A lone cysteine lies among phenylalanines, leucines and a tyrosine at this site, on a largely helical surface that also carries several charged side chains. The target is a polymerase beta nucleotidyltransferase domain-containing protein from Planctomycetota.

Target sequence: MKFKIAKLSESINRECPEVVFAILHGSAQNGIVKEGSDIDIAIYVNEKASLELYQRIYGIVSSVAGDCEPDIGILNNTEPVYRFETLKGKLLFSRDREKFLDFFSITCREYENQIADYERQHKYRLEAKNLN

Starting design, an 88-residue minibinder: MSERDREIIERIEALVAFALAVFMELADSSDEEAIEILEDVVERLEDILEDLLEEAGGLSPEDKDFYVRLVEAVLDKVRQRLRRMRRQ

This is the structural model for those sequences.
């Protein structure tokens, strides 16, 4: 199914003022949703995301993309690997470009630190195994 | 915003996404192969930054500043990674 990315962006921007920026990521980035697939939407919010906010976004996706299901992720406090994956997506809009740029920079740094930490832990496990 | 401005923005978005994808995949690449890929990314980012600064006259100052800073943020990360890889 095809949908208008610009219409999705405009509707969330207009109807969801608590959303500071939104990113369309995953397989639907090109405006095409395969049957059985989700529309992956990541949002950064300026207040705790309420159930009503989720319902609003579900309604917007239904209006724009028919009965396709959104998969909504909150970026504010999620794992750096997930946040980094969403940065490869399409930025729909941002009300606060400084906040988006800070998020981008911090996420890249935290991702690099997590990968370096994983590699160090893997090395230690291998060394411990060899000593036993 | 002109068609040229849109083209430049779309190229920036695609190149940023590509650069981040390469960053994720480099853990499995050889150091020499990864260096070559990242050098190509730097060159492409430098080229698009030049186009943005010289040819995107229809963008507002705020839009131009945003995309310049986005490209520079990616460039800084890629160059930093290259410096680390070359010191090994």
């Amino acid at each position: 199914m095809k949908f208008k990315i610009a219409k999705l962006s405009e509707s969330i921007n207009r109807e969801c003022p608590e959303v500071v920026f939104a990113i369309l990521h995953g397989s639907a980035q090109n405006g095409i949703v395969k049957e059985g697939s989700d529309i992956d939407i990541a949002i950064y919010v300026n207040e705790k995301a309420s159930l009503e906010l989720y319902q609003r976004i579900y309604g917007i996706v239904s209006s724009v993309a028919g009965d396709c299901e959104p998969d909504i992720g909150i970026l504010n406090n999620t794992e750096p690997v997930y946040r980094f994956e969403t940065l490869k997506g399409k930025l729909l809009f941002s009300r606060d470009r400084e906040k988006f740029l800070d998020f981008f920079s911090i996420t890249c740094r935290e991702y690099e630190n997590q990968i370096a930490d994983y590699e160090r832990q893997h090395k230690y496990r291998l060394e411990a195994k060899n000593l036993n | 915003m002109s068609e040229r401005d849109r083209e430049i923005i779309e190229r920036i978005e695609a190149l940023v996404a590509f650069a981040l994808a390469v960053f994720m995949e480099l853990a499995d690449s050889s150091d020499e192969e990864a260096i070559e890929i990242l050098e190509d990314v730097v060159e492409r980012l430098e080229d698009i930054l030049e186009d943005l600064l010289e040819e995107a006259g229809g963008l507002s100052p705020e839009d131009k500043d945003f995309y310049v800073r986005l490209v520079e943020a990616v460039l800084d990360k890629v160059r930093q990674r290259l410096r680390r890889m070359r010191r090994q």

The binder meets the target with its first and third helices. Each variant edits the working design, meaning the best binder so far. All structures and binding effects here are computed estimates that experiments would have to confirm.

## Positions 13 and 84

Would E13L with R84K be worth keeping? No, predicted binding falls steeply. In the working design, the binder's Glu13 on the first helix forms a salt bridge with the target's Lys90, and its Arg84 on the third pairs with the target's Glu112. Leucine removes one charge, while lysine keeps the other with a different shape. The variant has no reliable docked structure, so neither edit can be singled out.

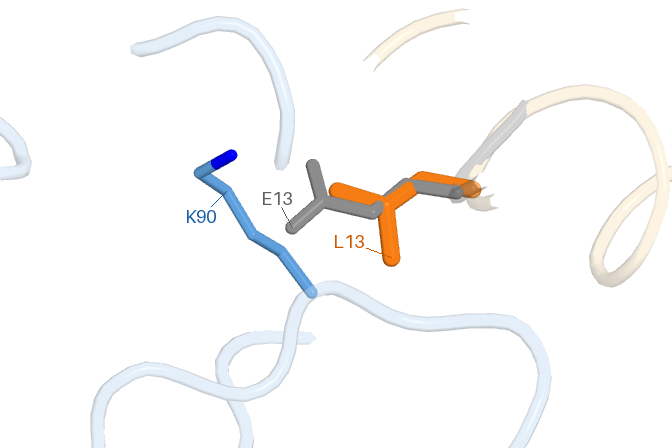
E13L, overlaid on the earlier design's pose near Lys90, with the old side chain gray, the new one orange and target residues blue. Dashes in these pictures mark polar contacts in a single prediction; the description keeps to bonds found in a majority of the models.

## Positions 21 and 24

Suppose someone claims that A21S with M24Q makes a better binder: do we agree? We do, as predicted binding improves. The binder's Met24 lies against the target's Phe84, Glu85 and Tyr111. Gln24 keeps the aromatic contacts and adds hydrogen bonds to Glu85, Lys88 and Tyr111, so an amide seems to suit this partly polar spot. Ser21, like the alanine before it, only grazes the target's Lys88. Both edits enter the working design.

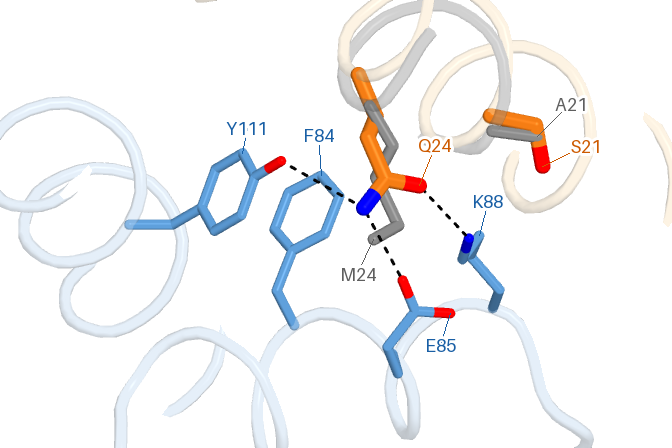
M24Q and A21S beside the target's Phe84, Glu85, Lys88 and Tyr111.

## Positions 20, 66, 70 and 77

Should L20Y, F66H, L70V and K77D together count as a downgrade? Yes, a severe one in the prediction. The binder's Leu20 nestles among the target's Phe84, Leu87, Lys88 and Phe104, while Phe66 and Leu70 share the target's Leu101, and Lys77 rests on its Cys108. The edits change size or polarity throughout this mostly nonpolar seam, probably disrupting it, though no dependable pose shows how.

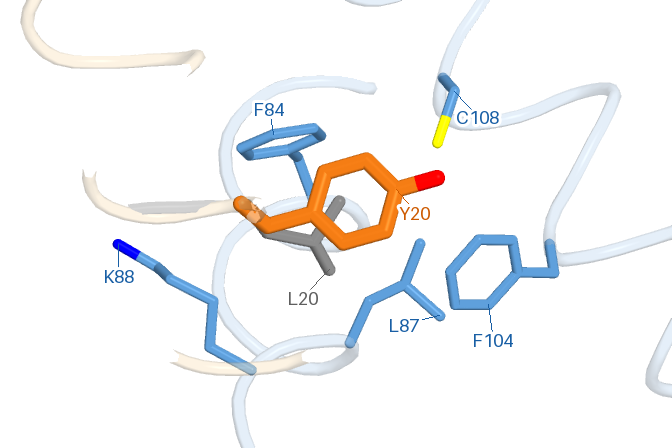
L20Y, overlaid on the earlier pose, among the target's Phe84, Leu87, Lys88 and Phe104.

## Positions 13 and 77

Would adopting E13L and K77Y help? Not especially; computed binding barely changes, and neither is kept. The binder's Tyr77 extends beyond lysine's contact with the target's Cys108, reaching Phe84 and hydrogen bonding to Glu112. Leu13 gives up the bridge to the target's Lys90, and the binder's Gln24 and Phe66 lose some contact too. Gains and losses may cancel, but E13L evidently can be tolerated.

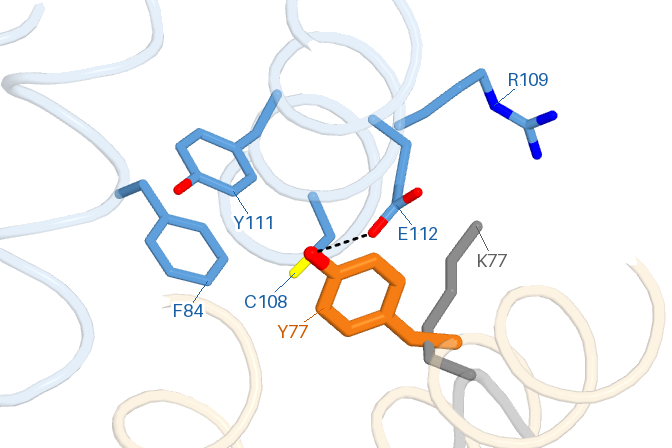
K77Y near the target's Phe84, Cys108 and Glu112.

## Positions 21, 24, 28 and 69

Is it fair to say that S21R, Q24K, D28T and R69Y improve the binder? No, it is predicted to bind far worse and has no trustworthy pose. Thr28 would remove a negative charge near the target's Glu119. However, Arg21 and Lys24 put positive charges where their predecessors meet the target's Lys88, and Tyr69 cannot replace arginine's salt bridge with its Glu98. Either change could outweigh that relief.

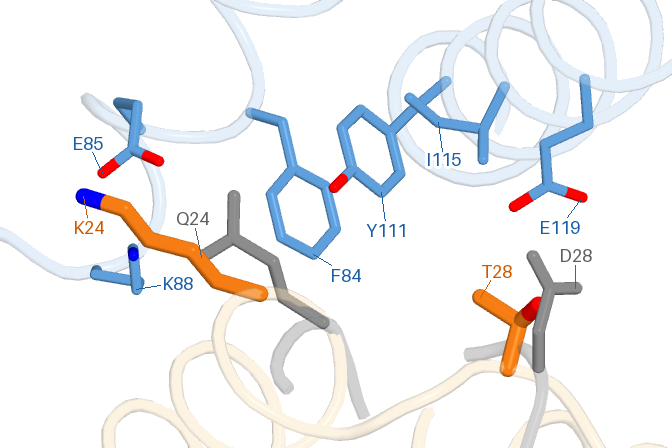
Q24K and D28T, overlaid on the earlier pose, near the target's Glu85, Lys88, Tyr111 and Glu119.

## Positions 17 and 29

Are A17P and S29K a step down? No, they are a predicted upgrade, and both carry forward. The binder's Pro17 leans on the target's Lys88 as alanine did, and loop position 29 has no lasting target contact either way. The binder's Asp28 no longer sits near the like-charged target Glu119, while its Phe23 loses touch with Glu112. These contacts do not clearly explain the gain, especially since proline usually strains a helix.

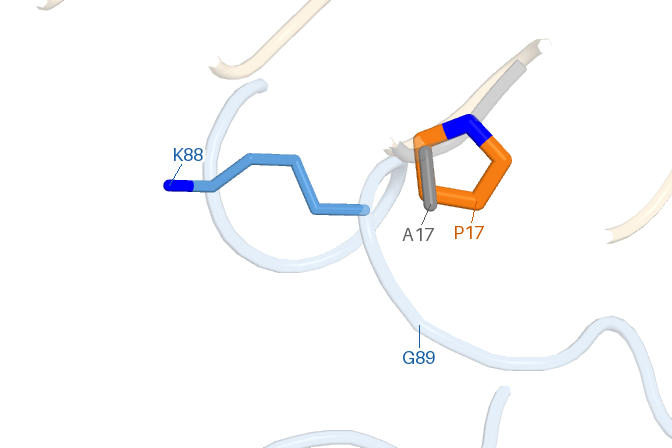
A17P beside the target's Lys88 and Gly89.

## Positions 16, 20, 66 and 77

Would V16E, L20I, F66L and K77N be worth adopting? No, modelled binding drops sharply, leaving the docking uncertain. Glu16 puts a charge where valine touched the target's Phe104. Ile20 and Leu66 stay hydrophobic but change shape, and Asn77 replaces a lysine that by now bridges to the target's Glu112. Poorer nonpolar fit is plausible, though the edits cannot be separated.

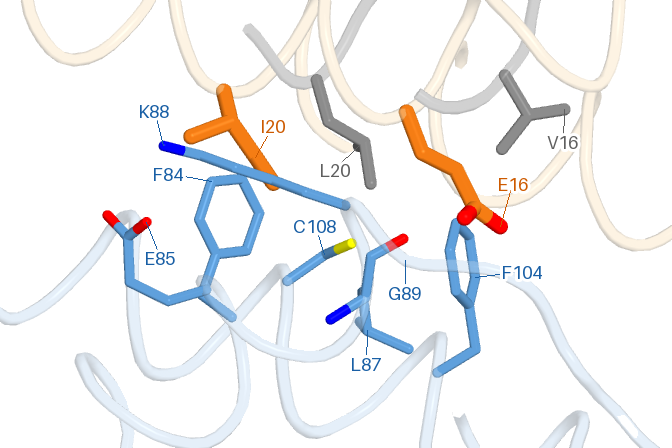
L20I and V16E near the target's Phe84, Leu87, Lys88 and Phe104.

## Positions 13, 20, 69 and 74

Can we agree that E13S, L20K, R69M and V74A make a stronger binder? We cannot; the prediction is much worse, with no settled pose. Ser13 and Met69 remove the charges paired with the target's Lys90 and Glu98. Lys20 brings a charge into leucine's largely nonpolar niche, and Ala74 offers the target's Phe104 less surface than valine. Any of these could contribute.

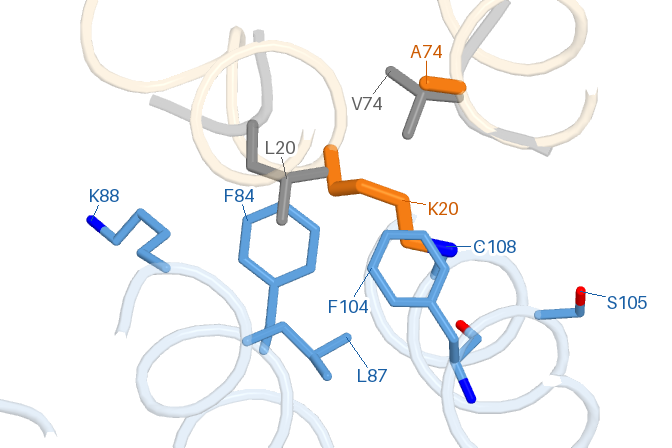
L20K and V74A, overlaid on the earlier pose, near the target's Phe84, Leu87, Lys88 and Phe104.

## Positions 13 and 66

Should we regard E13Q with F66Y as a downgrade? Yes, binding is expected to weaken. The binder's Gln13 merely brushes the target's Lys90, where glutamate made a salt bridge. Tyr66 keeps phenylalanine's contacts with the target's Arg97, Phe100 and Leu101. The lost charge pair may matter, but its loss was tolerated alongside K77Y, so the added hydroxyl is also a suspect.

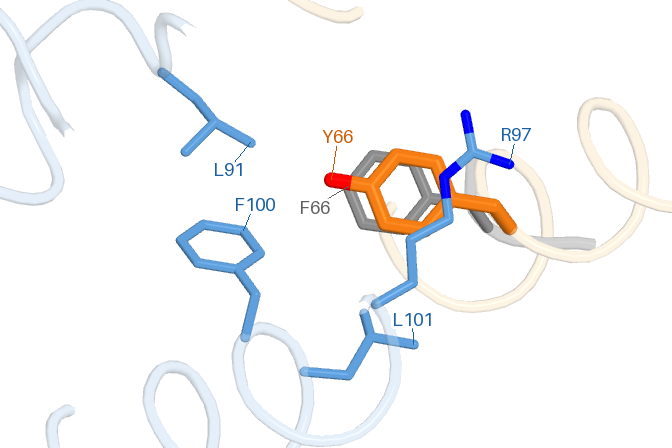
F66Y beside the target's Leu91, Arg97, Phe100 and Leu101.

## Positions 66 and 69

If F66E and R69I were adopted, would binding benefit? No, it suffers heavily in the model, and no convincing complex emerges. The binder's Phe66 and Arg69 both cover the target's Leu101, with the arginine also pairing with Glu98. The edits put a charge at the nonpolar position and a hydrocarbon at the charged one, which probably mismatches both.

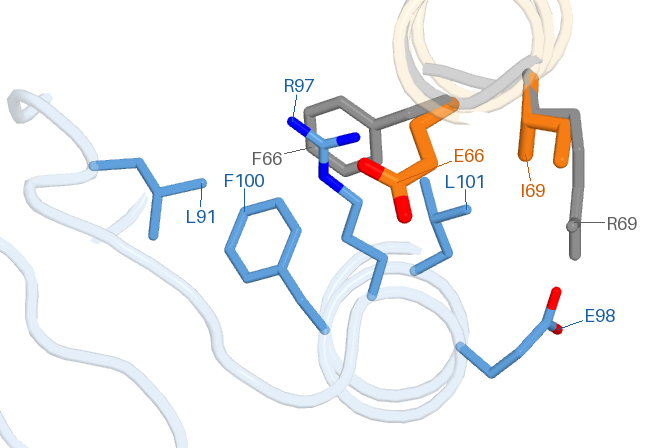
F66E and R69I, overlaid on the earlier pose, near the target's Arg97, Glu98, Phe100 and Leu101.

## Positions 13 and 21

Does the claim that E13K with S21D binds better hold up? No, predicted binding is far weaker. The binder's Asp21 gains a salt bridge with the target's Lys88, which serine scarcely reached. Lys13, though, loses the bridge to the target's Lys90 and makes no stable contact. Repulsion between those lysines, or a poor fit for aspartate, may outweigh the new pairing.

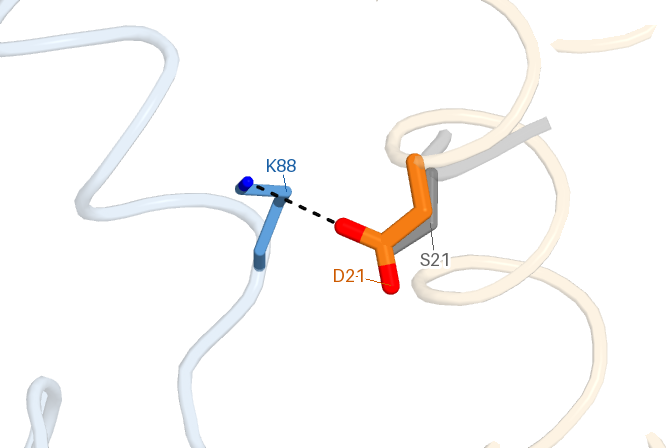
S21D next to the target's Lys88.

## Positions 20 and 74

Do L20W and V74I set the design back? Yes, by a wide predicted margin. The binder's Trp20 hydrogen bonds to the backbone of the target's Phe84 and reaches Thr107, Cys108 and Tyr111, but loses leucine's contact with Phe104. Ile74 touches the target's Phe104 as valine did. Wider contact need not mean better fit, and these larger side chains may crowd the interface.

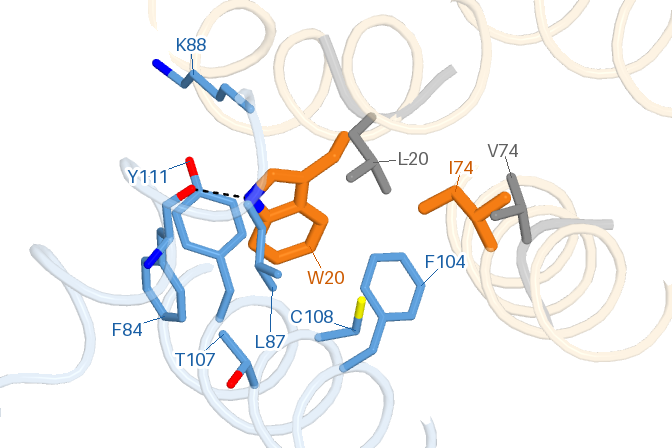
L20W and V74I among the target's Phe84, Phe104, Thr107, Cys108 and Tyr111.

## Positions 17, 24, 70 and 77

Would P17S, Q24M, L70I and K77V be worth keeping together? Yes, computed binding improves, and all four are retained. The binder's Ser17 hydrogen bonds to the backbone of the target's Lys88, where proline only rested against that residue. Met24 trades glutamine's hydrogen bonds for packing across the target's Phe84, Glu85, Lys88 and Tyr111. Ile70 adds the target's Phe100 to leucine's contacts, and Val77 lies against Cys108 and Glu112 without lysine's salt bridge.

Elsewhere, the binder's Phe23 gains the target's Phe84 and Tyr111, and its Ala73 reaches Ser105. Its Glu13 no longer bridges to Lys90, and its Val16 and Leu20 leave Phe104. The interface appears to resettle, so credit belongs to the group.

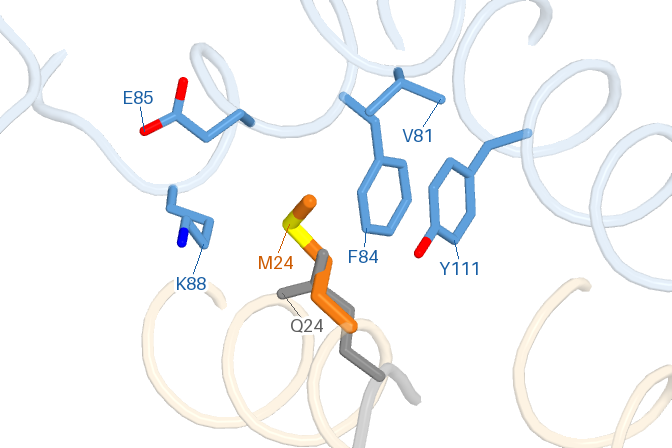
Q24M beside the target's Phe84, Glu85, Lys88 and Tyr111.

## Positions 23 and 77

Would we agree that F23M with V77M is the better binder? No, the two are predicted to be about equal, so the working design stands. The binder's Met23 keeps the target's Phe84 but loses the ring's contacts with Tyr111 and Glu112. Met77 holds the target's Cys108 and exchanges Glu112 for Phe84. Flexible hydrophobic side chains seem adequate here.

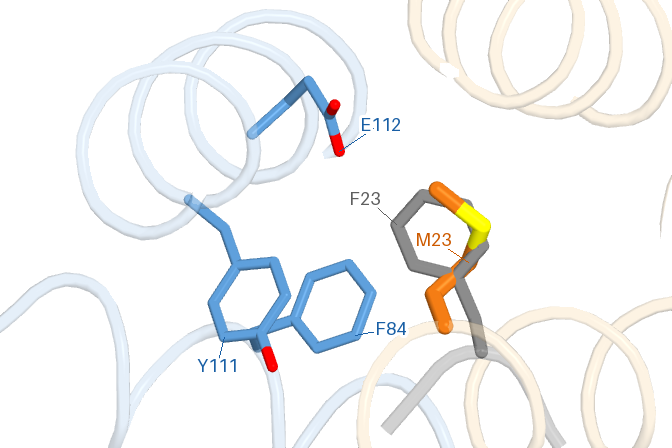
F23M near the target's Phe84, Tyr111 and Glu112.

## Positions 23 and 24

Is F23L with M24Q a downgrade? No, the model makes it a sideways move, and it is not kept. The binder's Leu23 retains only the target's Phe84, and Gln24 swaps methionine's packing for hydrogen bonds to Glu85 and Lys88. The binder's Val16 and Ala27 pick up the target's Phe104 and Ile115, respectively, perhaps compensating. Position 24 appears to work with either chemistry.

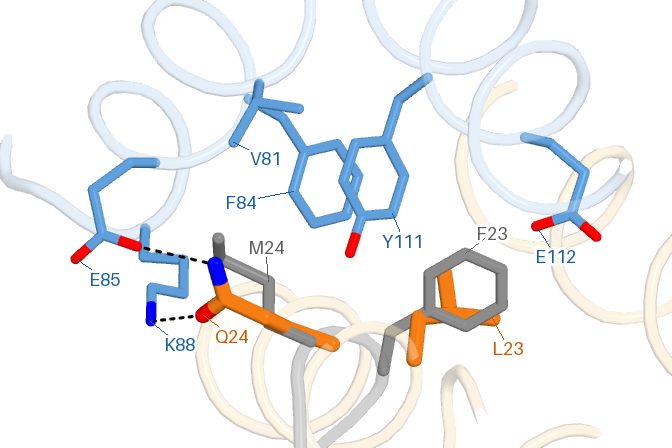
M24Q and F23L near the target's Phe84, Glu85, Lys88 and Tyr111.

## Positions 80 and 81

Is there anything to gain from Q80L and R81K? Not much; expected binding hardly moves, and neither is adopted. The binder's Leu80 still touches the target's Glu112 but lacks glutamine's hydrogen bond to Asn113. Lys81 keeps arginine's bridge to Glu112 and adds Glu119, while the binder's Arg84 switches from Glu119 to Asn113. These long side chains seem able to trade partners.

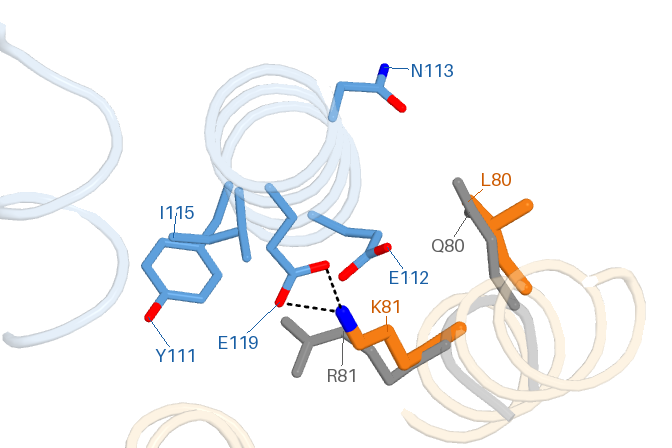
R81K and Q80L near the target's Glu112, Asn113 and Glu119.

## Positions 62 and 63

Could we call E62D with D63Y an improvement? No, predicted binding is about level, and the design stays unchanged. Binder position 62 only skims the target's Arg97 with either acid. Tyr63 gives up aspartate's salt bridge to that arginine and finds no steady partner. This bridge at the end of the interface seems to contribute little.

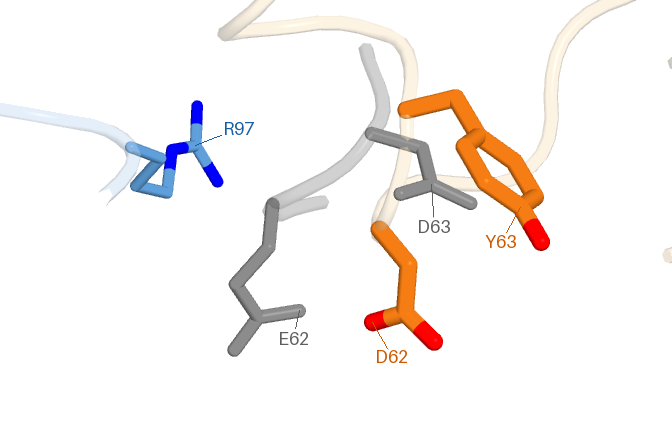
E62D and D63Y near the target's Arg97.

## Positions 21 and 81

Should S21W with R81M be considered a step backward? Yes, a large one by the prediction. The binder's Trp21 presses on the target's Lys88, which serine hardly touched. Met81 abandons arginine's salt bridge with the target's Glu112 for contact with Ile115, and the binder's Gln80 loses its hydrogen bond to Asn113. Lost charge pairing and added bulk are both plausible causes.

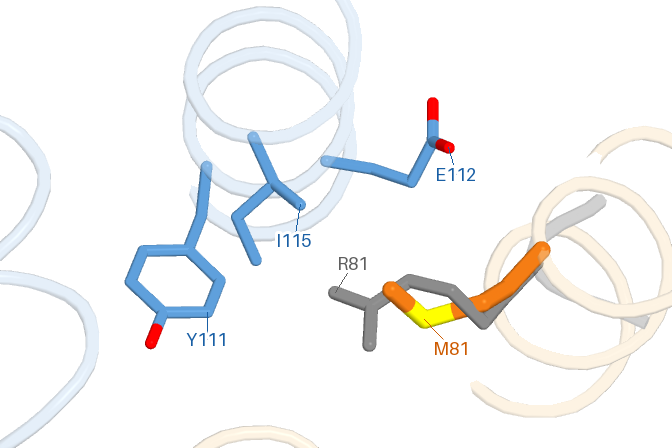
R81M near the target's Tyr111, Glu112 and Ile115.

## Positions 68 and 80

Would V68A and Q80E earn a place in the design? Not really; modelled binding is essentially unchanged. Binder position 68 has no consistent target contact with either side chain. Glu80 loses glutamine's hydrogen bond to the target's Asn113 and draws back from Glu112, perhaps because of their like charges. As with Q80L, that hydrogen bond looks dispensable.

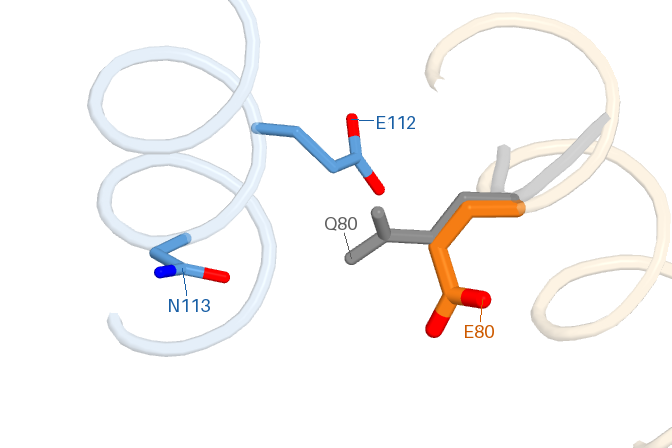
Q80E near the target's Glu112 and Asn113.

## What the target favors

The best design overall is the one made by P17S, Q24M, L70I and K77V. It differs from the start by A17S, A21S, S29K, L70I and K77V, with methionine restored at position 24. It has a confidently modelled interface and is predicted to bind far better than the start.

Final design: MSERDREIIERIEALVSFALSVFMELADKSDEEAIEILEDVVERLEDILEDLLEEAGGLSPEDKDFYVRIVEAVLDVVRQRLRRMRRQ

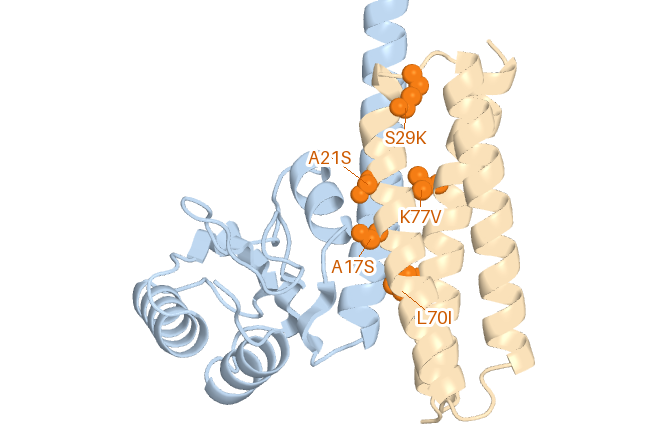
The final complex, with the target pale blue, the binder pale orange and side chains that differ from the start as orange spheres.

The predictions favor a closely fitted hydrophobic center. The binder's Leu20 sits against the target's Phe84, Leu87 and Lys88, its Phe66 and Ile70 cover Phe100 and Leu101, and its Val74 meets Phe104. Every variant altering position 20, 66 or 74 fares worse, although always with other edits present. Binder positions 23 and 77 accept several hydrophobic side chains, and 24 takes methionine or glutamine.

Around that center, the predictions favor small residues at binder positions 17 and 21, with Ser17 bonding to the target's backbone. They also favor positive charge at 69, facing the target's Glu98, and at 81 and 84, facing its Glu112 and Glu119. Binder positions 62, 63, 68 and 80 appear more forgiving. The changes to avoid, on this computed evidence, are reshaping Leu20 or Phe66, adding bulk or charge at 21, putting lysine at 13, and removing the positive charge at 69 or 81.